# Loop swaps in an antibody against the Helicobacter RQC P-site tRNA stabilizing factor

The binder covers a surface of the Helicobacter RQC P-site tRNA stabilizing factor where a helix meets neighboring loops and strands, mixing nonpolar and charged side chains.

Target sequence: MRIDKFLQSVGLVKRRVLATDMCNVGAVWLNGSCAKASKEVKAGDTISLHYLKGIEEYTILQIPALKNVPRKDTHLYIAPKTKE

Starting antibody Fv: VH: EVQLVESGGGLVQPGGSLRLSCAASGFTFYLSNMNWVRQAPGKGLEWVGEIRDRINGYTTHYAESVKGRFTISRDDSKNSLYLQMNSLKTEDTAVYYCARDQFRFVGGRLRQSESGPWGQGTTVTVSS VL: DIVMTQTPLSLSVTPGQPASISCKSSQSLLNPHGTIFLNWVLQKPGQSPQRLIYEASNRASGVPDRFSGSGSGTDFTLKISRVEAEDVGVYYCMQGVGKTTFGQGTKLEIK

The two are predicted to dock like this:
Amino acid sequence: MRIDKFLQSVGLVKRRVLATDMCNVGAVWLNGSCAKASKEVKAGDTISLHYLKGIEEYTILQIPALKNVPRKDTHLYIAPKTKE
Amino acid sequence: EVQLVESGGGLVQPGGSLRLSCAASGFTFYLSNMNWVRQAPGKGLEWVGEIRDRINGYTTHYAESVKGRFTISRDDSKNSLYLQMNSLKTEDTAVYYCARDQFRFVGGRLRQSESGPWGQGTTVTVSS
Amino acid sequence: DIVMTQTPLSLSVTPGQPASISCKSSQSLLNPHGTIFLNWVLQKPGQSPQRLIYEASNRASGVPDRFSGSGSGTDFTLKISRVEAEDVGVYYCMQGVGKTTFGQGTKLEIK
């Protein structure tokens, strides 16, 4: 699954076009490397989202089959990383 | 070739309203944070407020001196920034500038783009 | 709010001599990404402001290399190695992520 579709599917980004915009400004990182919107993701990958306010990091647990994951189920697909 | 052109200034009575516009060109407007800055006659620069880009949800922030009276908006389809000024006071008399700021992540570091020029300004006079 | 304090507020310089302007912030300007969003802006007489320095030390396009910025944390300096007549105006430091604030300005004049 493309990273832009994944981000929208799991609700980390509201619309796919916004996920693409984030990739274009270098705000989306996959396993420590800047990711193009077309980059494919898999279970075990680490995504870092760079905002002006800070960095949000997530581990991909599994790839959704659904176009849009219900909000109650997002914990099945992503786990946020806790900063110490 | 970045250009910012303010318009809509003029003479208005205290308590009145005025709407300023800023026409933008030469950069990707929807990925830029936009600001209003003013300068009262003989005074320094004062930040009025900002509106953030599409990625940052178009959030707005205002100086305390204008909060509740001024509203910043944008139309990304027209590359335009707006300032709606209500309940104007004599202390709002100033030249009003629009300014852009844009951020990108390069090599994992947040970099401010060489933010482009300020506009030429538009003058607002609030007087009886 | 972050307060930006400039010194001096006025500076009179003989052409060819150096000039230095200090800017102090009430709190660190280092953002979570390790970047400092301190800018220096010049307003020449009768003109709109123009950016000289961004990220504390980077010259904007078209700015002569006699202008240099330095500093970190809360203490920042703009230096002009040799002042020229065209450098006359008011210099502002500004910090800008979220609520932007300006220093009071430093008026540079030629003796």

Every structure and outcome here comes from prediction, with no affinity measured. Residues are numbered sequentially along each chain, not by an antibody scheme. Each variant is built from and compared with the parent, the best design so far.

## Heavy-chain leucine in place of Ile55

This CDR-H2 swap moves the branch point of a nonpolar side chain. The starting design cannot be placed reliably on the target, so its residues have no known partners. Computed against the parent, the outcome is about flat for binding. The variant's placement is also uncertain, and isoleucine stays.

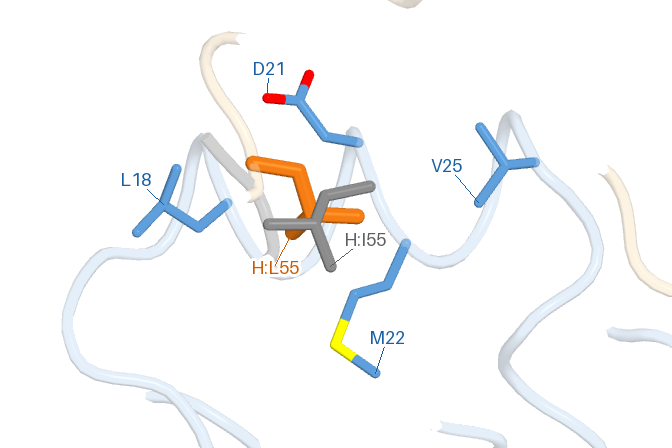
Leucine (orange) in place of heavy-chain Ile55 (gray), with target Leu18, Asp21, Met22 and Val25 (blue). Only one of the repeated predictions is pictured each time, with dashes for its possible hydrogen bonds; the text follows the consensus of the predictions, so the two can differ.

## Heavy-chain serine in place of Arg104 and isoleucine in place of Gly108

CDR-H3 gives up a positive charge and a flexible glycine. Scored against the target, the variant shows a predicted loss in affinity. No dependable contacts emerge to explain it.

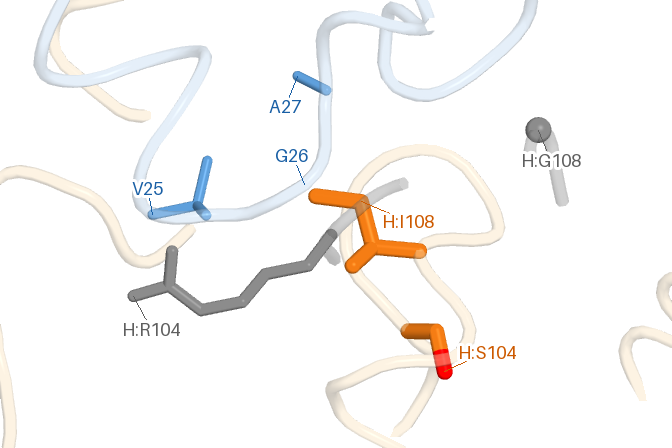
Heavy-chain Ser104 and Ile108 near target Val25, Gly26 and Ala27, with the parent overlaid on the variant's pose.

## Heavy-chain lysine in place of Arg54 and valine in place of Ile55

These CDR-H2 swaps keep charge and nonpolar character in smaller side chains. In the model, the pair appears detrimental to binding. The pose is unresolved, leaving the cause open.

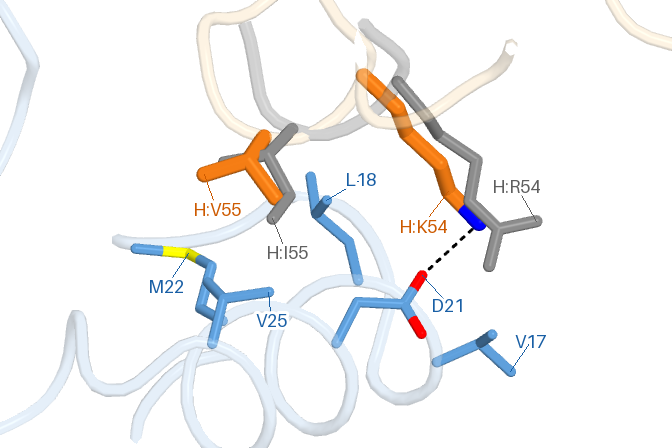
Heavy-chain Lys54 and Val55 with target Val17, Leu18, Asp21, Met22 and Val25.

## Heavy-chain leucine in place of Asn33 and serine in place of Phe105

CDR-H1 trades an amide for a hydrocarbon, and CDR-H3 trades a ring for a small hydroxyl group. The variant is expected to lose affinity for the target. It has no reliable placement, and neither swap can be singled out.

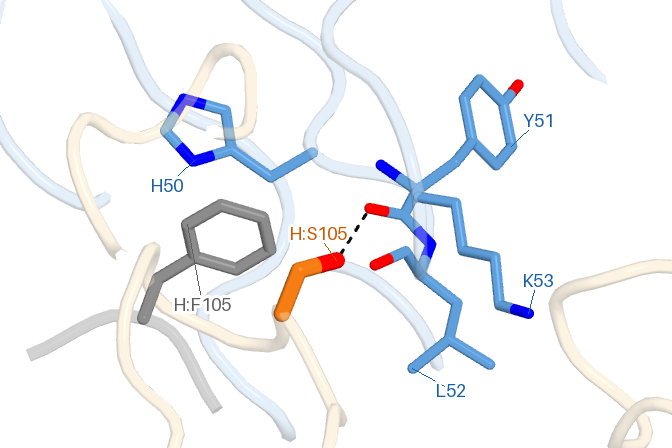
Heavy-chain Ser105 near target His50, Tyr51, Leu52 and Lys53, with the parent overlaid on the variant's pose.

## Heavy-chain serine in place of Tyr30 and methionine in place of Phe105

CDR-H1 and CDR-H3 each give up an aromatic ring. Modeling suggests that the binder loses affinity for the target. Less packing surface is a possible cause, but there is no trustworthy pose to check.

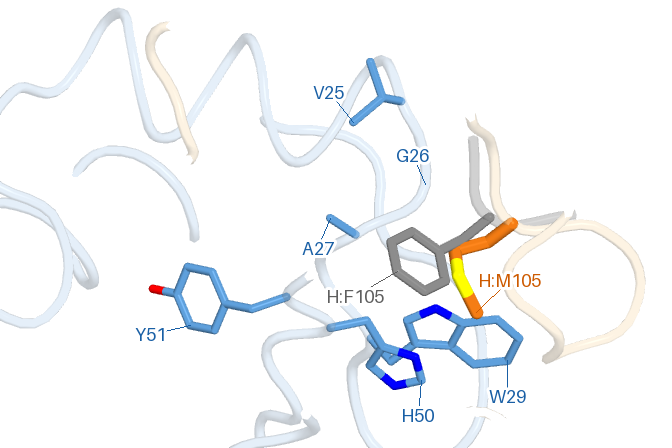
Heavy-chain Met105 with target Val25, Gly26, Ala27, Trp29, His50 and Tyr51.

## Phenylalanine in place of heavy-chain Ile55 and alanine in place of light-chain His33

A ring enters CDR-H2 while another leaves CDR-L1. For this variant, the interface is predicted to bind worse. Its geometry is too uncertain to show why.

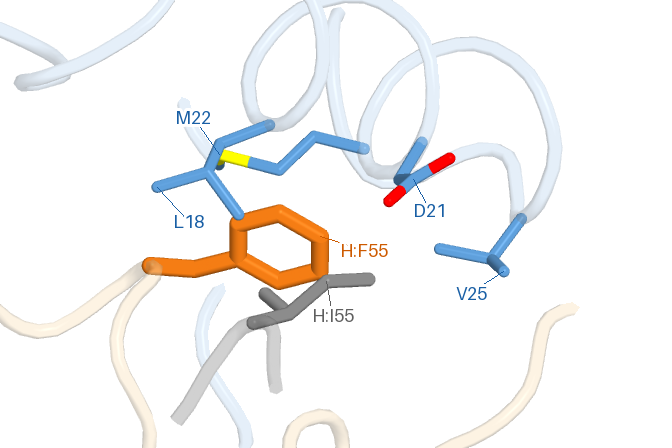
Heavy-chain Phe55 with target Leu18, Asp21, Met22 and Val25.

## Heavy-chain phenylalanine in place of Tyr30 and glycine in place of Arg104

The swaps remove a hydroxyl from CDR-H1 and a whole charged side chain from CDR-H3. Computed against the parent, the outcome is negative for binding. Glycine may loosen the loop, though no settled pose supports that inference.

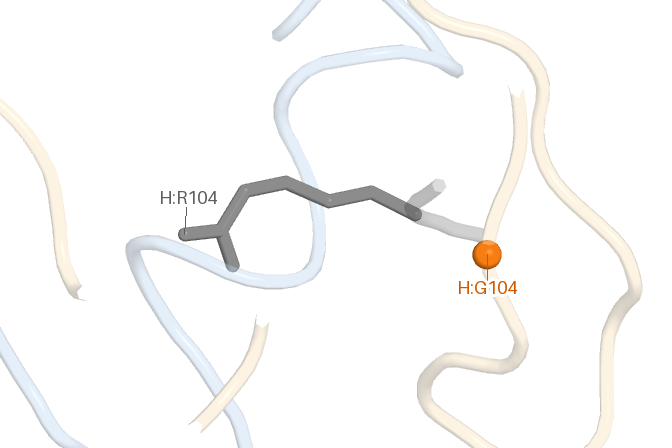
Heavy-chain Gly104, with the parent overlaid on the variant's pose and no target residue near enough to draw.

## Methionine in place of heavy-chain Phe105, phenylalanine in place of heavy-chain Gly107 and tryptophan in place of light-chain His33

A phenyl ring shifts along CDR-H3, and CDR-L1 takes a larger aromatic. Scored against the target, the variant gives a predicted drop in affinity. Its contacts are undefined and offer no explanation.

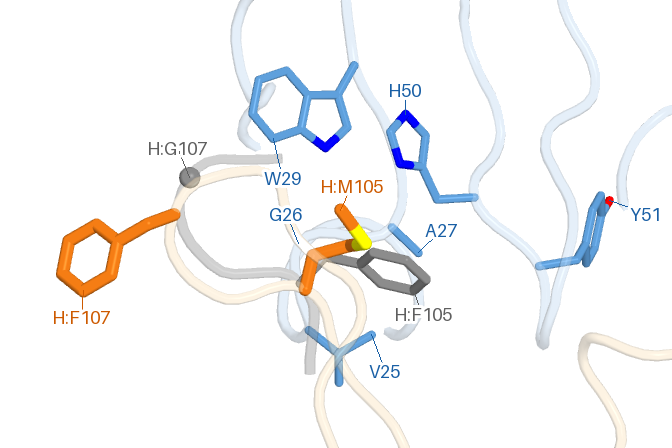
Heavy-chain Met105 and Phe107 with target Val25, Gly26, Ala27, Trp29, His50 and Tyr51.

## Tryptophan in place of heavy-chain Ile55 and Phe105, and valine in place of light-chain His33

CDR-H2 and CDR-H3 receive broad indole rings, and CDR-L1 a small branched side chain. The combination appears detrimental to modeled binding. The added aromatic surface yields no convincing pose.

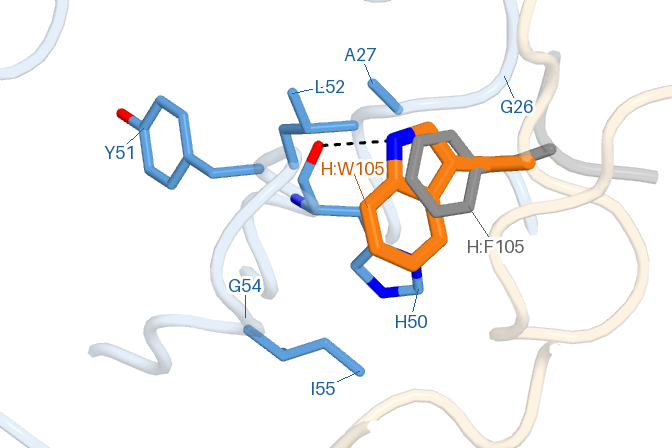
Heavy-chain Trp105 with target Gly26, Ala27, His50, Tyr51, Leu52, Gly54 and Ile55.

## Heavy-chain tyrosine in place of Arg104 and valine in place of Gly107

CDR-H3 becomes less charged and more hydrophobic. The variant is expected to lose affinity. Placement is again doubtful, so the reason is unknown, and the starting design is still the parent.

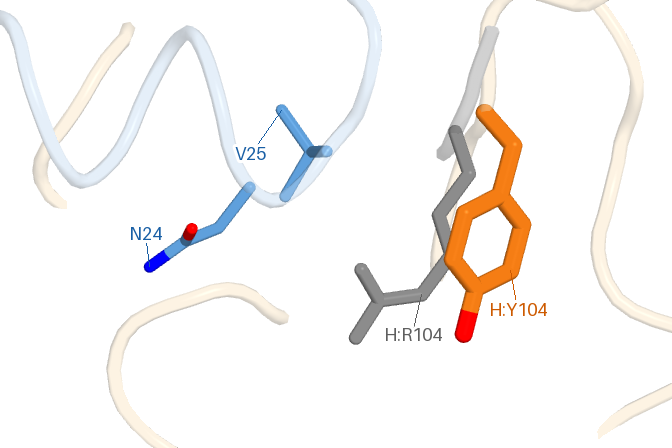
Heavy-chain Tyr104 with target Asn24 and Val25.

## Light-chain histidine in place of Asn31 and tyrosine in place of His33

Both swaps enlarge CDR-L1 side chains that have no assignable contacts. Modeling suggests that the binder gains affinity for the target, and this variant becomes the parent.

A credible pose now appears. Light-chain Tyr33 hydrogen-bonds to the backbone of target Tyr51 and Gly54 and rests against target Gly54 and Ile55, while light-chain His31 only grazes target Leu52. Tyrosine's longer reach plausibly lets its hydroxyl anchor the loop to exposed backbone, although the swaps are not tested separately.

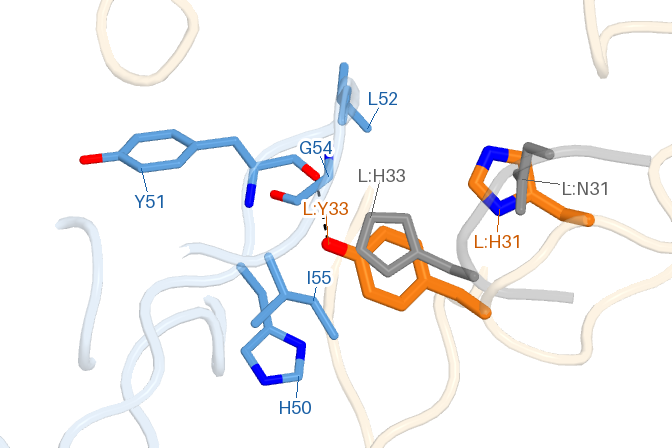
Light-chain His31 and Tyr33 with target His50, Tyr51, Leu52, Gly54 and Ile55.

## Heavy-chain tryptophan in place of Tyr30, glutamate in place of Arg52 and asparagine in place of Arg54

In CDR-H1, Tyr30 lies against target Asp21 and hydrogen-bonds to it. In CDR-H2, Arg52 contacts target Leu52, while Arg54 leans on target Leu18 near the like charge of target Arg15. For this variant, the interface is predicted to bind far worse.

The reliable pose disappears, and the swaps are dropped. Losing the tyrosine hydroxyl, putting a carboxylate beside a leucine and shortening heavy-chain Arg54 may together outweigh any relief of charge repulsion.

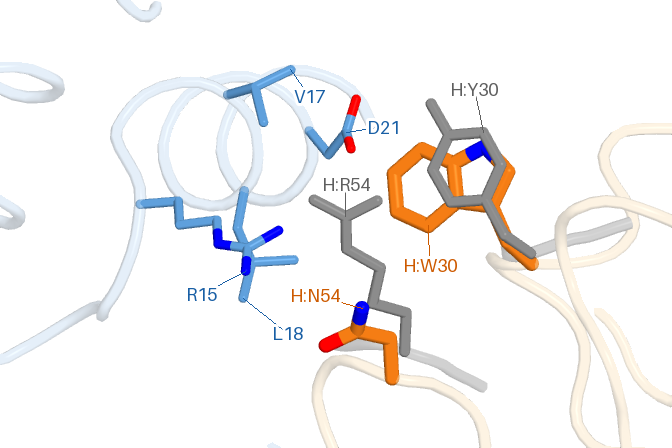
Heavy-chain Trp30 and Asn54, laid onto the parent's pose, with target Arg15, Val17, Leu18 and Asp21.

## Heavy-chain arginine in place of Tyr30, leucine in place of Arg52 and lysine in place of Glu114

The parent's Tyr30 hydrogen-bonds to target Asp21, and its Arg52 touches target Leu52. Glu114, in CDR-H3, has no lasting target contact. Computed against the parent, the outcome is strongly positive for binding, and all three swaps carry forward.

Heavy-chain Arg30 forms a salt bridge with target Asp21, heavy-chain Leu52 nestles against target Leu52, and heavy-chain Lys114 finds no steady partner on the target. Pairing opposite charges and matching leucine with leucine probably both help, but each swap's share is unknown.

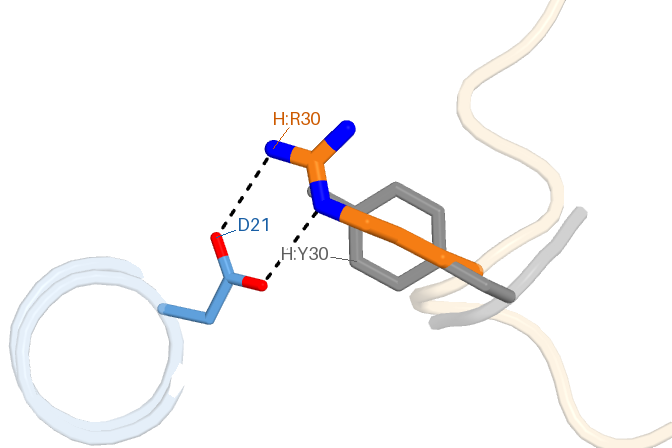
Heavy-chain Arg30 with target Asp21.

## Tyrosine in place of heavy-chain Leu31, and tryptophan in place of heavy-chain Asn56 and light-chain Tyr33

Leu31 of CDR-H1 sits on target Asp21 and Val25. Asn56 of CDR-H2 touches target Leu52 and hydrogen-bonds to its backbone. Light-chain Tyr33 makes its backbone hydrogen bonds while contacting target Tyr51, Leu52, Gly54 and Ile55. Scored against the target, the variant shows a large predicted loss in affinity.

It can no longer be placed with confidence. The larger rings probably crowd the interface and disrupt hydrogen bonds to the target backbone.

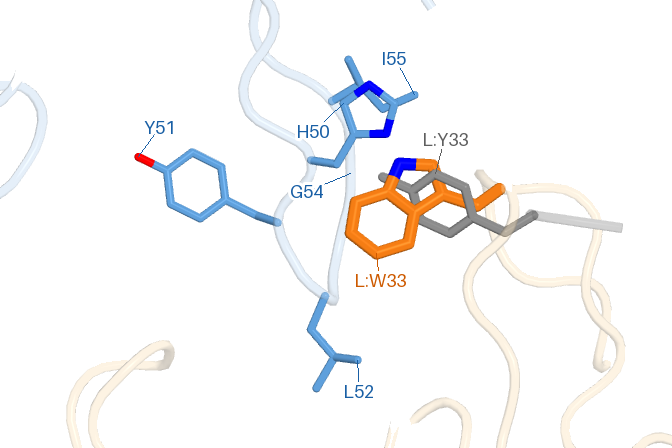
Light-chain Trp33 with target His50, Tyr51, Leu52, Gly54 and Ile55.

## Light-chain isoleucine in place of His31 and asparagine in place of Tyr33

In CDR-L1, His31 brushes target Leu52, and Tyr33 holds the backbone of target Tyr51 and Gly54. The pair of swaps appears detrimental to predicted binding, so the parent stands.

Light-chain Ile31 makes no persistent contact, and light-chain Asn33 only just reaches target Ile55. Heavy-chain Phe105 picks up packing against target Tyr51, apparently without compensating. Asparagine is likely too short to reproduce tyrosine's hydrogen bonds.

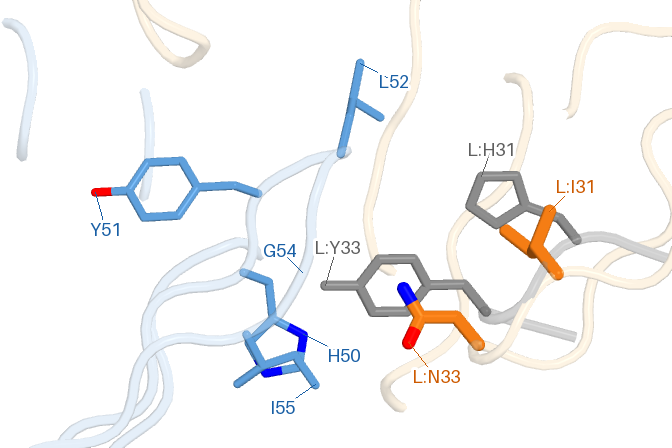
Light-chain Ile31 and Asn33 with target His50, Tyr51, Leu52, Gly54 and Ile55.

## Heavy-chain tyrosine in place of Phe103

This swap adds a hydroxyl to a CDR-H3 ring that lies against target Leu52. The variant is expected to gain affinity for the target and becomes the parent.

Heavy-chain Tyr103 keeps that contact and also reaches target Val25. Elsewhere, heavy-chain Ile55 loses its packing with target Leu18, as does light-chain Tyr33 with target Leu52. Spanning the target's helix and loop seems to outweigh those losses, with no new hydrogen bond seen.

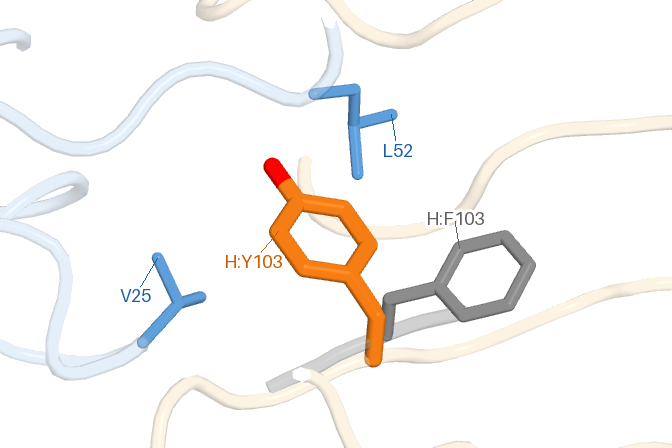
Heavy-chain Tyr103 with target Val25 and Leu52.

## The resulting design

The best design carries heavy-chain Arg30, Leu52, Tyr103 and Lys114 with light-chain His31 and Tyr33. It is predicted to bind far better than the start, although confidence in its interface is only moderate.

Final sequence: VH: EVQLVESGGGLVQPGGSLRLSCAASGFTFRLSNMNWVRQAPGKGLEWVGEILDRINGYTTHYAESVKGRFTISRDDSKNSLYLQMNSLKTEDTAVYYCARDQYRFVGGRLRQSKSGPWGQGTTVTVSS VL: DIVMTQTPLSLSVTPGQPASISCKSSQSLLHPYGTIFLNWVLQKPGQSPQRLIYEASNRASGVPDRFSGSGSGTDFTLKISRVEAEDVGVYYCMQGVGKTTFGQGTKLEIK

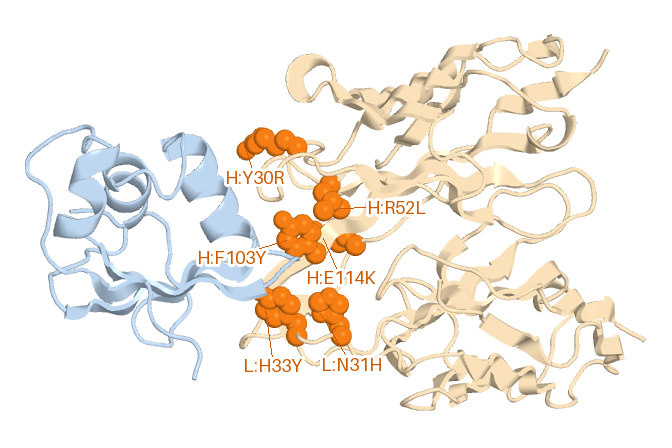
The final complex, with the target pale blue, the binder pale orange and side chains that differ from the start as orange spheres.

## What this target wants from a binder

Along the target helix, the predictions favor a positive side chain at heavy-chain position 30, facing target Asp21. Beside it they retain aliphatic packing, from heavy-chain Leu31 on target Asp21 and Val25 and from heavy-chain Ile55 on target Asp21, Met22 and Tyr51.

Around target Leu52, they favor a largely nonpolar cradle of heavy-chain Leu52, Tyr103 and Leu110. Of the retained swaps, only heavy-chain Tyr103 is tested alone.

Exposed target backbone takes hydrogen bonds from light-chain Tyr33, heavy-chain Asn56 and the backbone of heavy-chain Phe105, a residue that also covers target Gly26, Ala27 and His50.

The predictions disfavor replacing light-chain Tyr33 with tryptophan or asparagine, adding bulky rings at heavy-chain positions 31 and 56, placing an acid at heavy-chain position 52, and replacing heavy-chain Arg54, Arg104 or Phe105. Each caution rests on combined swaps, and those for the last two positions come from designs without a reliable pose.